User: How can a nanobody grip a patch of greasy side chains while satisfying the polar groups around it? The target is a 3-oxoacyl-ACP reductase from Verrucomicrobiota.

Target sequence: MRFENQVAIVTGAGRGIGHAIAVRLAREGARVACVSRTEKNAEKTADEINAARAGAAKAYVVDVSNHTDVQRIGEQILSDFGRVNILVNNAGVTRAKLRMRLSPGEWGGGG

Starting nanobody: QVQLVESGGGLVQPGRSLRLSCAASGYTEILFYMAWYRQAPGKQRELVASIFLGEFIYYADSVKGRFTISRDNGKNTVYLQMNSLKPEDTAVYYCNVGAKQYWGQGTQVTVSS

Model: It has to bury hydrocarbon without stranding hydrogen-bonding groups. All structures and outcomes here come from prediction, not from experiment. Numbering is sequential along each chain, with no antibody scheme. Each mutant is compared with the baseline, the best design so far.

User: What do F32W and F56I do?

Model: The mutant ranks about level, so the baseline stays. In CDR1, Trp32 keeps target Gly74 and Leu78 but loses Ile9, Ile77 and Val84. In CDR2, Ile56 retains only Val64. Binder Ala99 gains target Gln71, but the contacts don't explain why the losses cost so little.

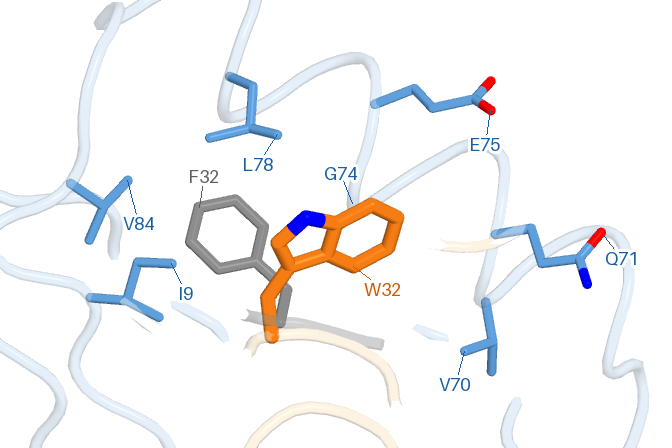
F32W near target Gly74 and Leu78, with the old side chain gray, the new one orange and target residues blue. Dashes in these pictures mark polar contacts in a single prediction; the text follows the consensus of the predictions, so the two can differ.

User: And Y27V, F32I, G54Y and Y58I?

Model: Together they rank lower and are dropped. The binder shifts, and Ile32 trades the phenylalanine's partners for target Leu98 and Met100. Tyr54 reaches Leu87, Ile58 adds Val64 and Val70, and Val27 grazes Arg101. Binder Leu53 loses its backbone hydrogen bond to target Asn89, which may offset the new packing.

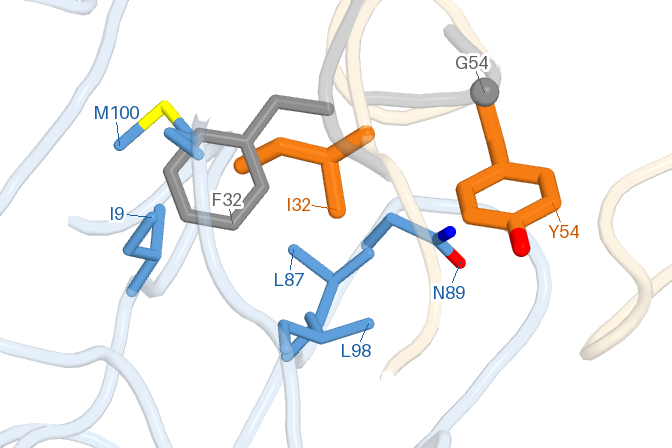
F32I and G54Y with target Leu87, Leu98 and Met100, the old binder overlaid on the new pose.

User: What about F52Y with Y58F?

Model: This pair ranks far lower, with no reliable binding mode. Binder Phe52 lies against target Val62, Val70 and Gly74, where an added hydroxyl might lack a partner. Position 58, against target His67, loses its hydroxyl too, so the cause is unresolved.

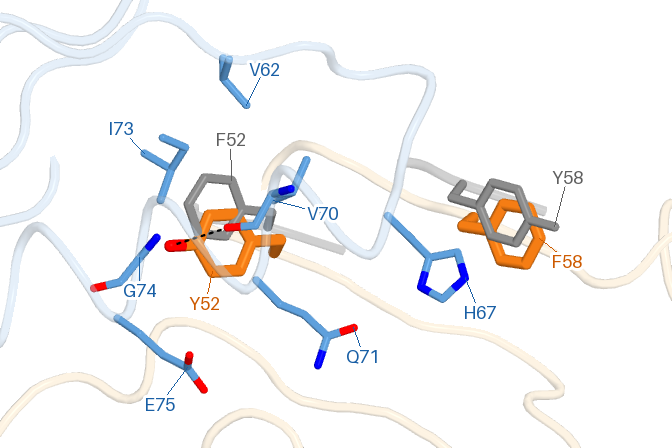
F52Y and Y58F near target Val62, His67 and Val70.

User: How do E29Q and S50F fare?

Model: They are predicted to stabilize the complex, and both enter the baseline. As the pose shifts, CDR1 position 29 leaves target Arg83, hydrogen-bonds to Val84's backbone and meets Leu98 and Arg99. Glutamine can donate a hydrogen bond where glutamate cannot. In CDR2, Phe50 covers target Val64, His67 and Val70, whereas serine had no lasting contact. Either edit could be responsible.

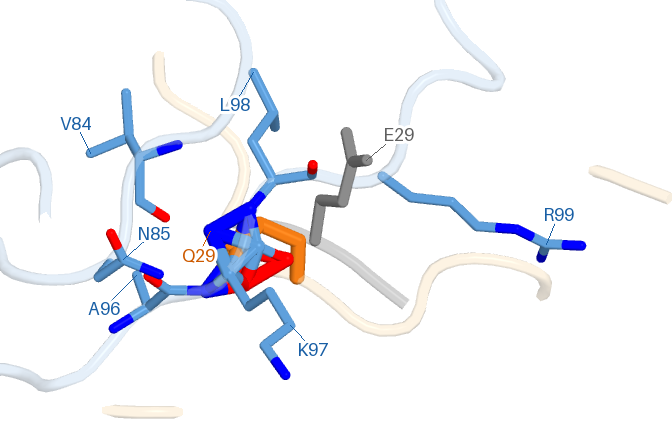
E29Q near target Val84, Leu98 and Arg99, the old binder overlaid on the new pose.

User: G26D and F56D?

Model: The prediction is strong destabilization, and the binder's placement becomes uncertain. Its Gly26 only brushes target Arg101, but Phe56 rests on Thr11, Val35, Arg37 and Val62. A carboxylate there probably pays heavily for shedding water, despite the arginine.

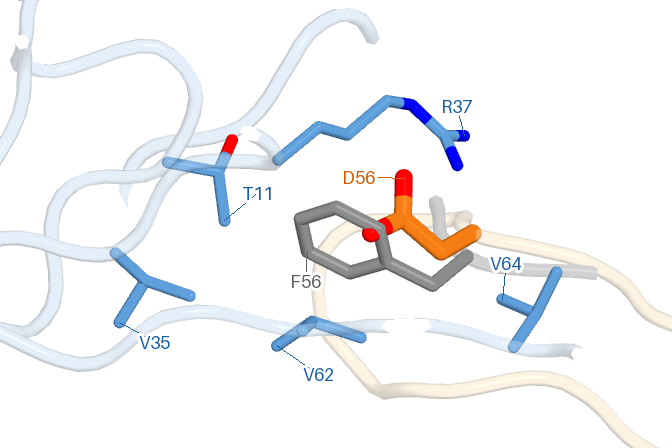
F56D among target Thr11, Val35, Arg37 and Val62, overlaid on the earlier pose.

User: What happens with F56L and Y58V?

Model: The mutant ranks much lower, without a dependable pose. Both CDR2 side chains shrink, perhaps uncovering target Val35, Val62 and His67. Ile56 was tolerated in an earlier mutant, so position 56 may not strictly need a ring.

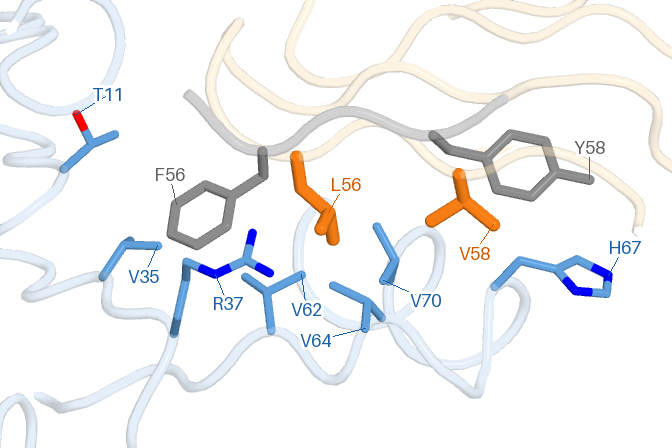
F56L and Y58V near target Val35, Val62 and His67.

User: And L53Q with V97M?

Model: These are predicted to destabilize the complex severely, leaving no trustworthy pose. Binder Leu53 nestles against target Ile9, Thr11, Val35 and Leu87, a mostly nonpolar strand surface that should suit an amide poorly. CDR3's Val97 merely skims target Trp107, though its edit could contribute.

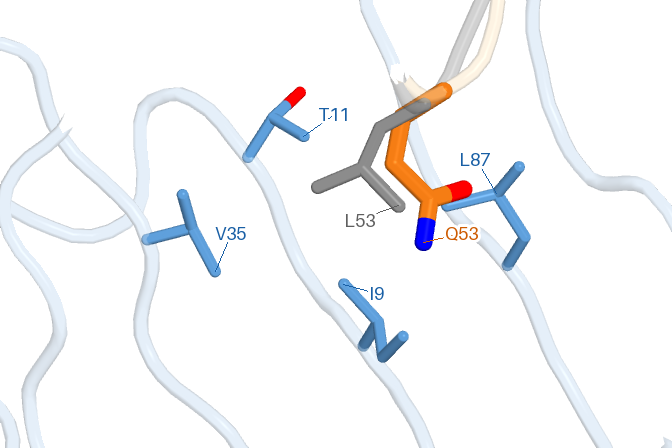
L53Q with target Ile9, Thr11, Val35 and Leu87, overlaid on the earlier pose.

User: What does I30L do alone?

Model: It ranks higher and joins the baseline. Binder Ile30 grazes target Thr94, Ala96 and Leu98, while Leu30 settles against Thr94. The pose shifts, bringing binder Leu31 to target Gly108 and Phe32 to Gly109. Moving the branch away from the backbone may let CDR1 fit better.

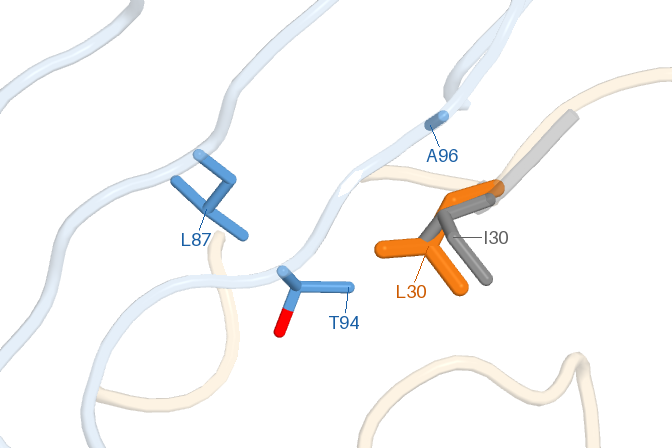
I30L beside target Thr94 and Ala96.

User: And Q29Y?

Model: It ranks far lower. Binder Gln29 now touches target Leu98 and Gly110 and hydrogen-bonds to Arg99's backbone, whereas tyrosine finds no lasting partner. The binder moves, losing the Gly108 and Gly109 contacts. A slim, flexible amide seems to suit this loop better.

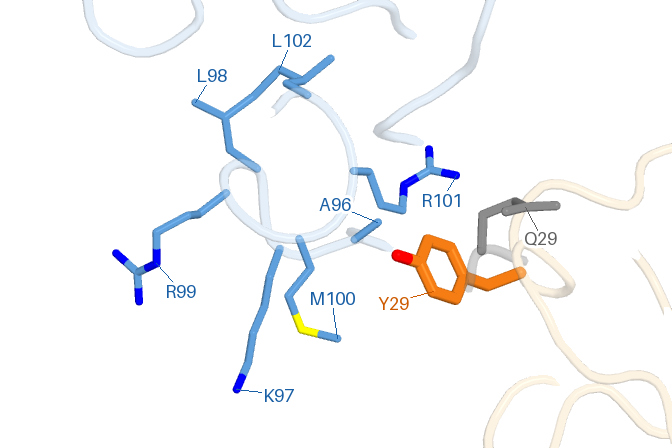
Q29Y beside the target loop containing Leu98 and Arg99.

User: What about Y27T, F32M, G54Y and Y102W?

Model: This set is predicted to stabilize the complex and becomes the baseline. In a shifted pose, flexible Met32 keeps target Gly74, Leu78 and Val84, adds Leu98, Arg99 and Met100, and pairs backbones with Arg99. Tyr54 covers Leu87. Positions 27 and 102 leave target Glu106, with Thr27 brushing Arg99 and CDR3's Trp102 meeting Pro104 and Trp107. The binder's N-terminus also engages. No edit earns individual credit, and G54Y also appeared in a lower-ranking mutant.

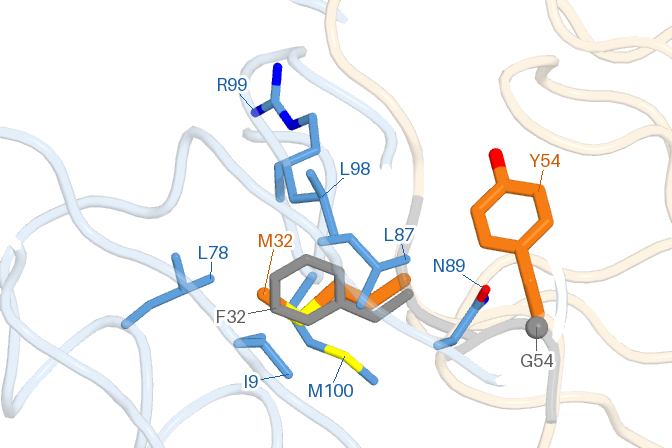
F32M and G54Y with target Leu78, Leu87, Arg99 and Met100.

User: L30F, F52L, L53I and Y54R?

Model: The mutant ranks far lower and has no convincing pose. Binder Leu30 pairs backbones with target Lys97 and Arg99, which a bulkier ring might disturb. The other edits reshape the packing on target Val70 and Ile9 and put a charge by Leu87. Their effects can't be separated.

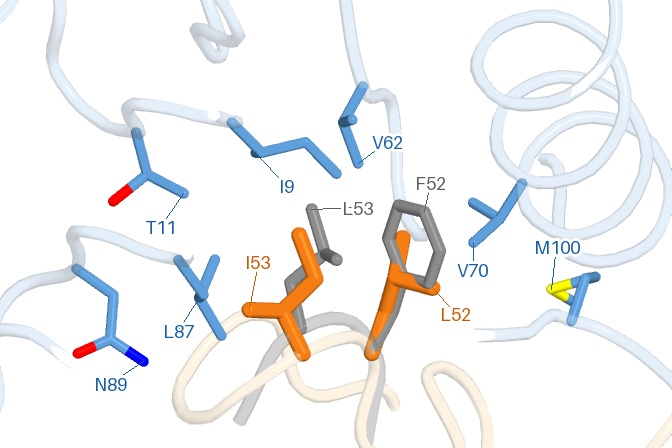
L53I and F52L near target Ile9, Val70 and Leu87, overlaid on the earlier pose.

User: What if W102Y is made alone?

Model: The ranking is essentially unchanged, and the baseline keeps tryptophan. Tyrosine meets the same target residues, Pro104 and Trp107, so either ring appears adequate.

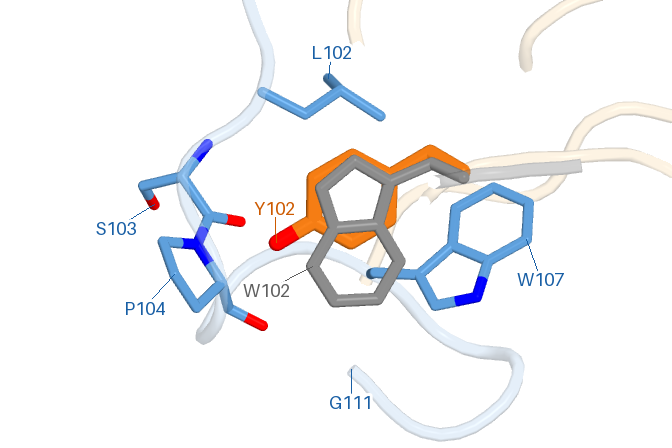
W102Y against target Pro104 and Trp107.

User: And L30D, M32V, L53H and E55Y?

Model: Large destabilization is predicted, with no reliable placement. The edits put a charge by target Ala96, shorten the side chain spanning Leu78 and Met100, and add polarity by Ile9. They also remove the carboxylate of binder Glu55, which hydrogen-bonds to target Thr11 and Asn90's backbone. Any of these could matter.

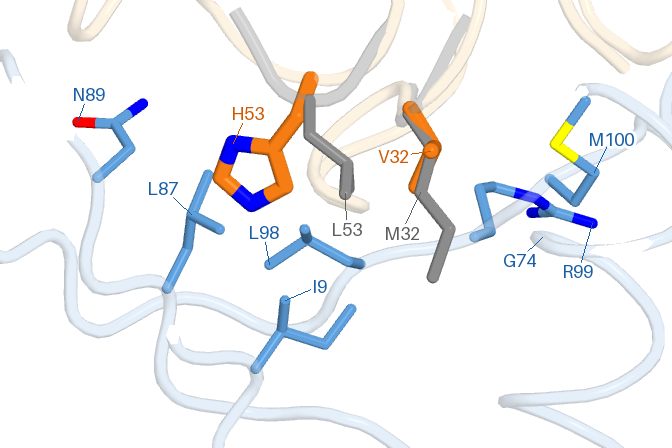
M32V and L53H near target Ile9, Leu87 and Met100, overlaid on the earlier pose.

User: How about T27Y, F50S, E55R and W102Y?

Model: They rank much lower. Ser50 gives up target Val64, His67 and Val70. Arg55 loses glutamate's hydrogen bonds and only grazes Thr11, Gly12 and the like-charged Arg37. Tyr27 still just brushes Arg99, while Tyr102 and part of the binder's N-terminus disengage. Since W102Y alone was neutral, the CDR2 edits are likelier causes.

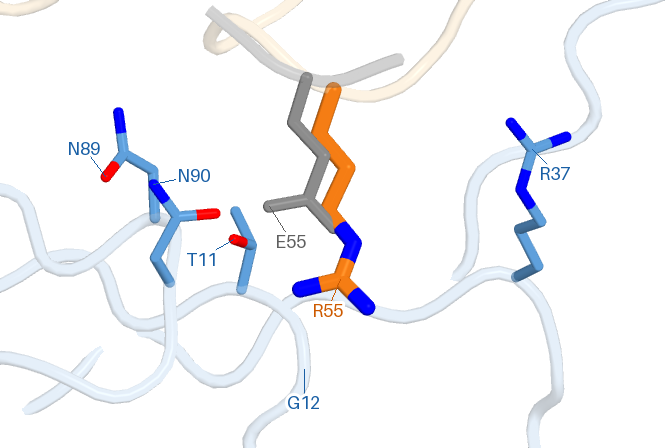
E55R near target Thr11, Arg37 and Asn90.

User: L30S, F52Y, E55F and Y58H?

Model: This mutant also ranks far lower, with its pose uncertain. Phe55 cannot accept hydrogen bonds from target Thr11 or Asn90. Ser30, Tyr52 and His58 bring more polar groups toward target Ala96, Val70 and Val64, plausibly compounding the loss.

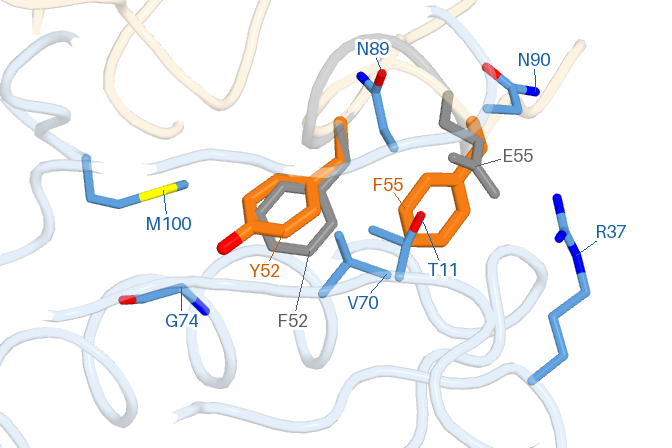
F52Y and E55F near target Val70, Thr11 and Asn90, overlaid on the earlier pose.

User: And F52Y with Y54W?

Model: They are predicted to destabilize the complex greatly, and no dependable pose emerges. Trp54 may crowd target Leu87, while Tyr52 again adds a hydroxyl by Val62 and Val70. Every mutant containing F52Y ranks far lower, though none isolates it.

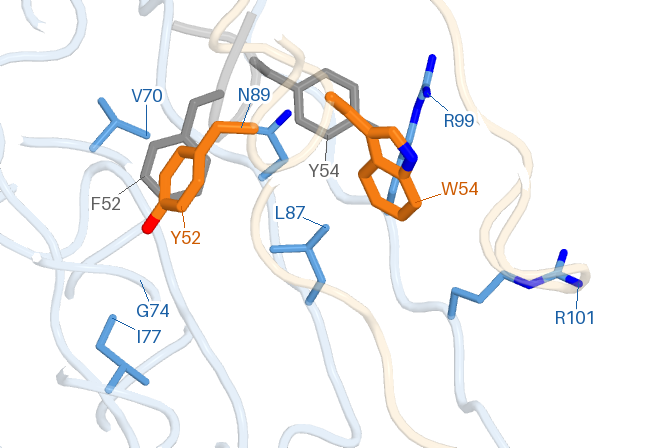
F52Y and Y54W near target Val70, Gly74 and Leu87.

User: Which design ranks highest, and what does this target want?

Model: The best carries Y27T, E29Q, I30L, F32M, S50F, G54Y and Y102W. It ranks far above the start, with a confidently predicted interface.

Final sequence: QVQLVESGGGLVQPGRSLRLSCAASGTTQLLMYMAWYRQAPGKQRELVAFIFLYEFIYYADSVKGRFTISRDNGKNTVYLQMNSLKPEDTAVYYCNVGAKQWWGQGTQVTVSS

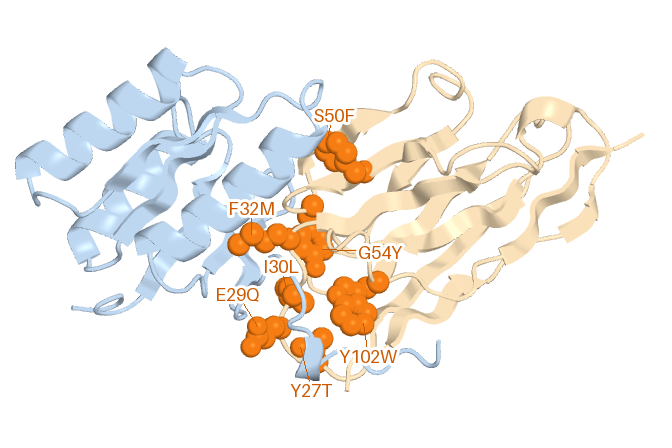
The final complex, with the target pale blue, the binder pale orange and changed side chains as orange spheres.

The predictions favor a largely hydrophobic CDR2: Phe50 and Phe52 around target Val70, Leu53 and Tyr54 on Leu87, and Phe56 and Tyr58 by Val62 and Val64. Within it, Glu55 supplies hydrogen-bond acceptors for target Thr11 and Asn90.

In CDR1, they favor Gln29, Leu30 and flexible Met32 along the target's Lys97 to Met100 loop. Binder position 102 can offer either tryptophan or tyrosine to target Pro104 and Trp107.

They disfavor tyrosine at binder position 29. Less certainly, because these edits came in groups, they argue against a hydroxyl at 52, polar side chains at 30 or 53, charge at 54 or 56, and replacing Glu55.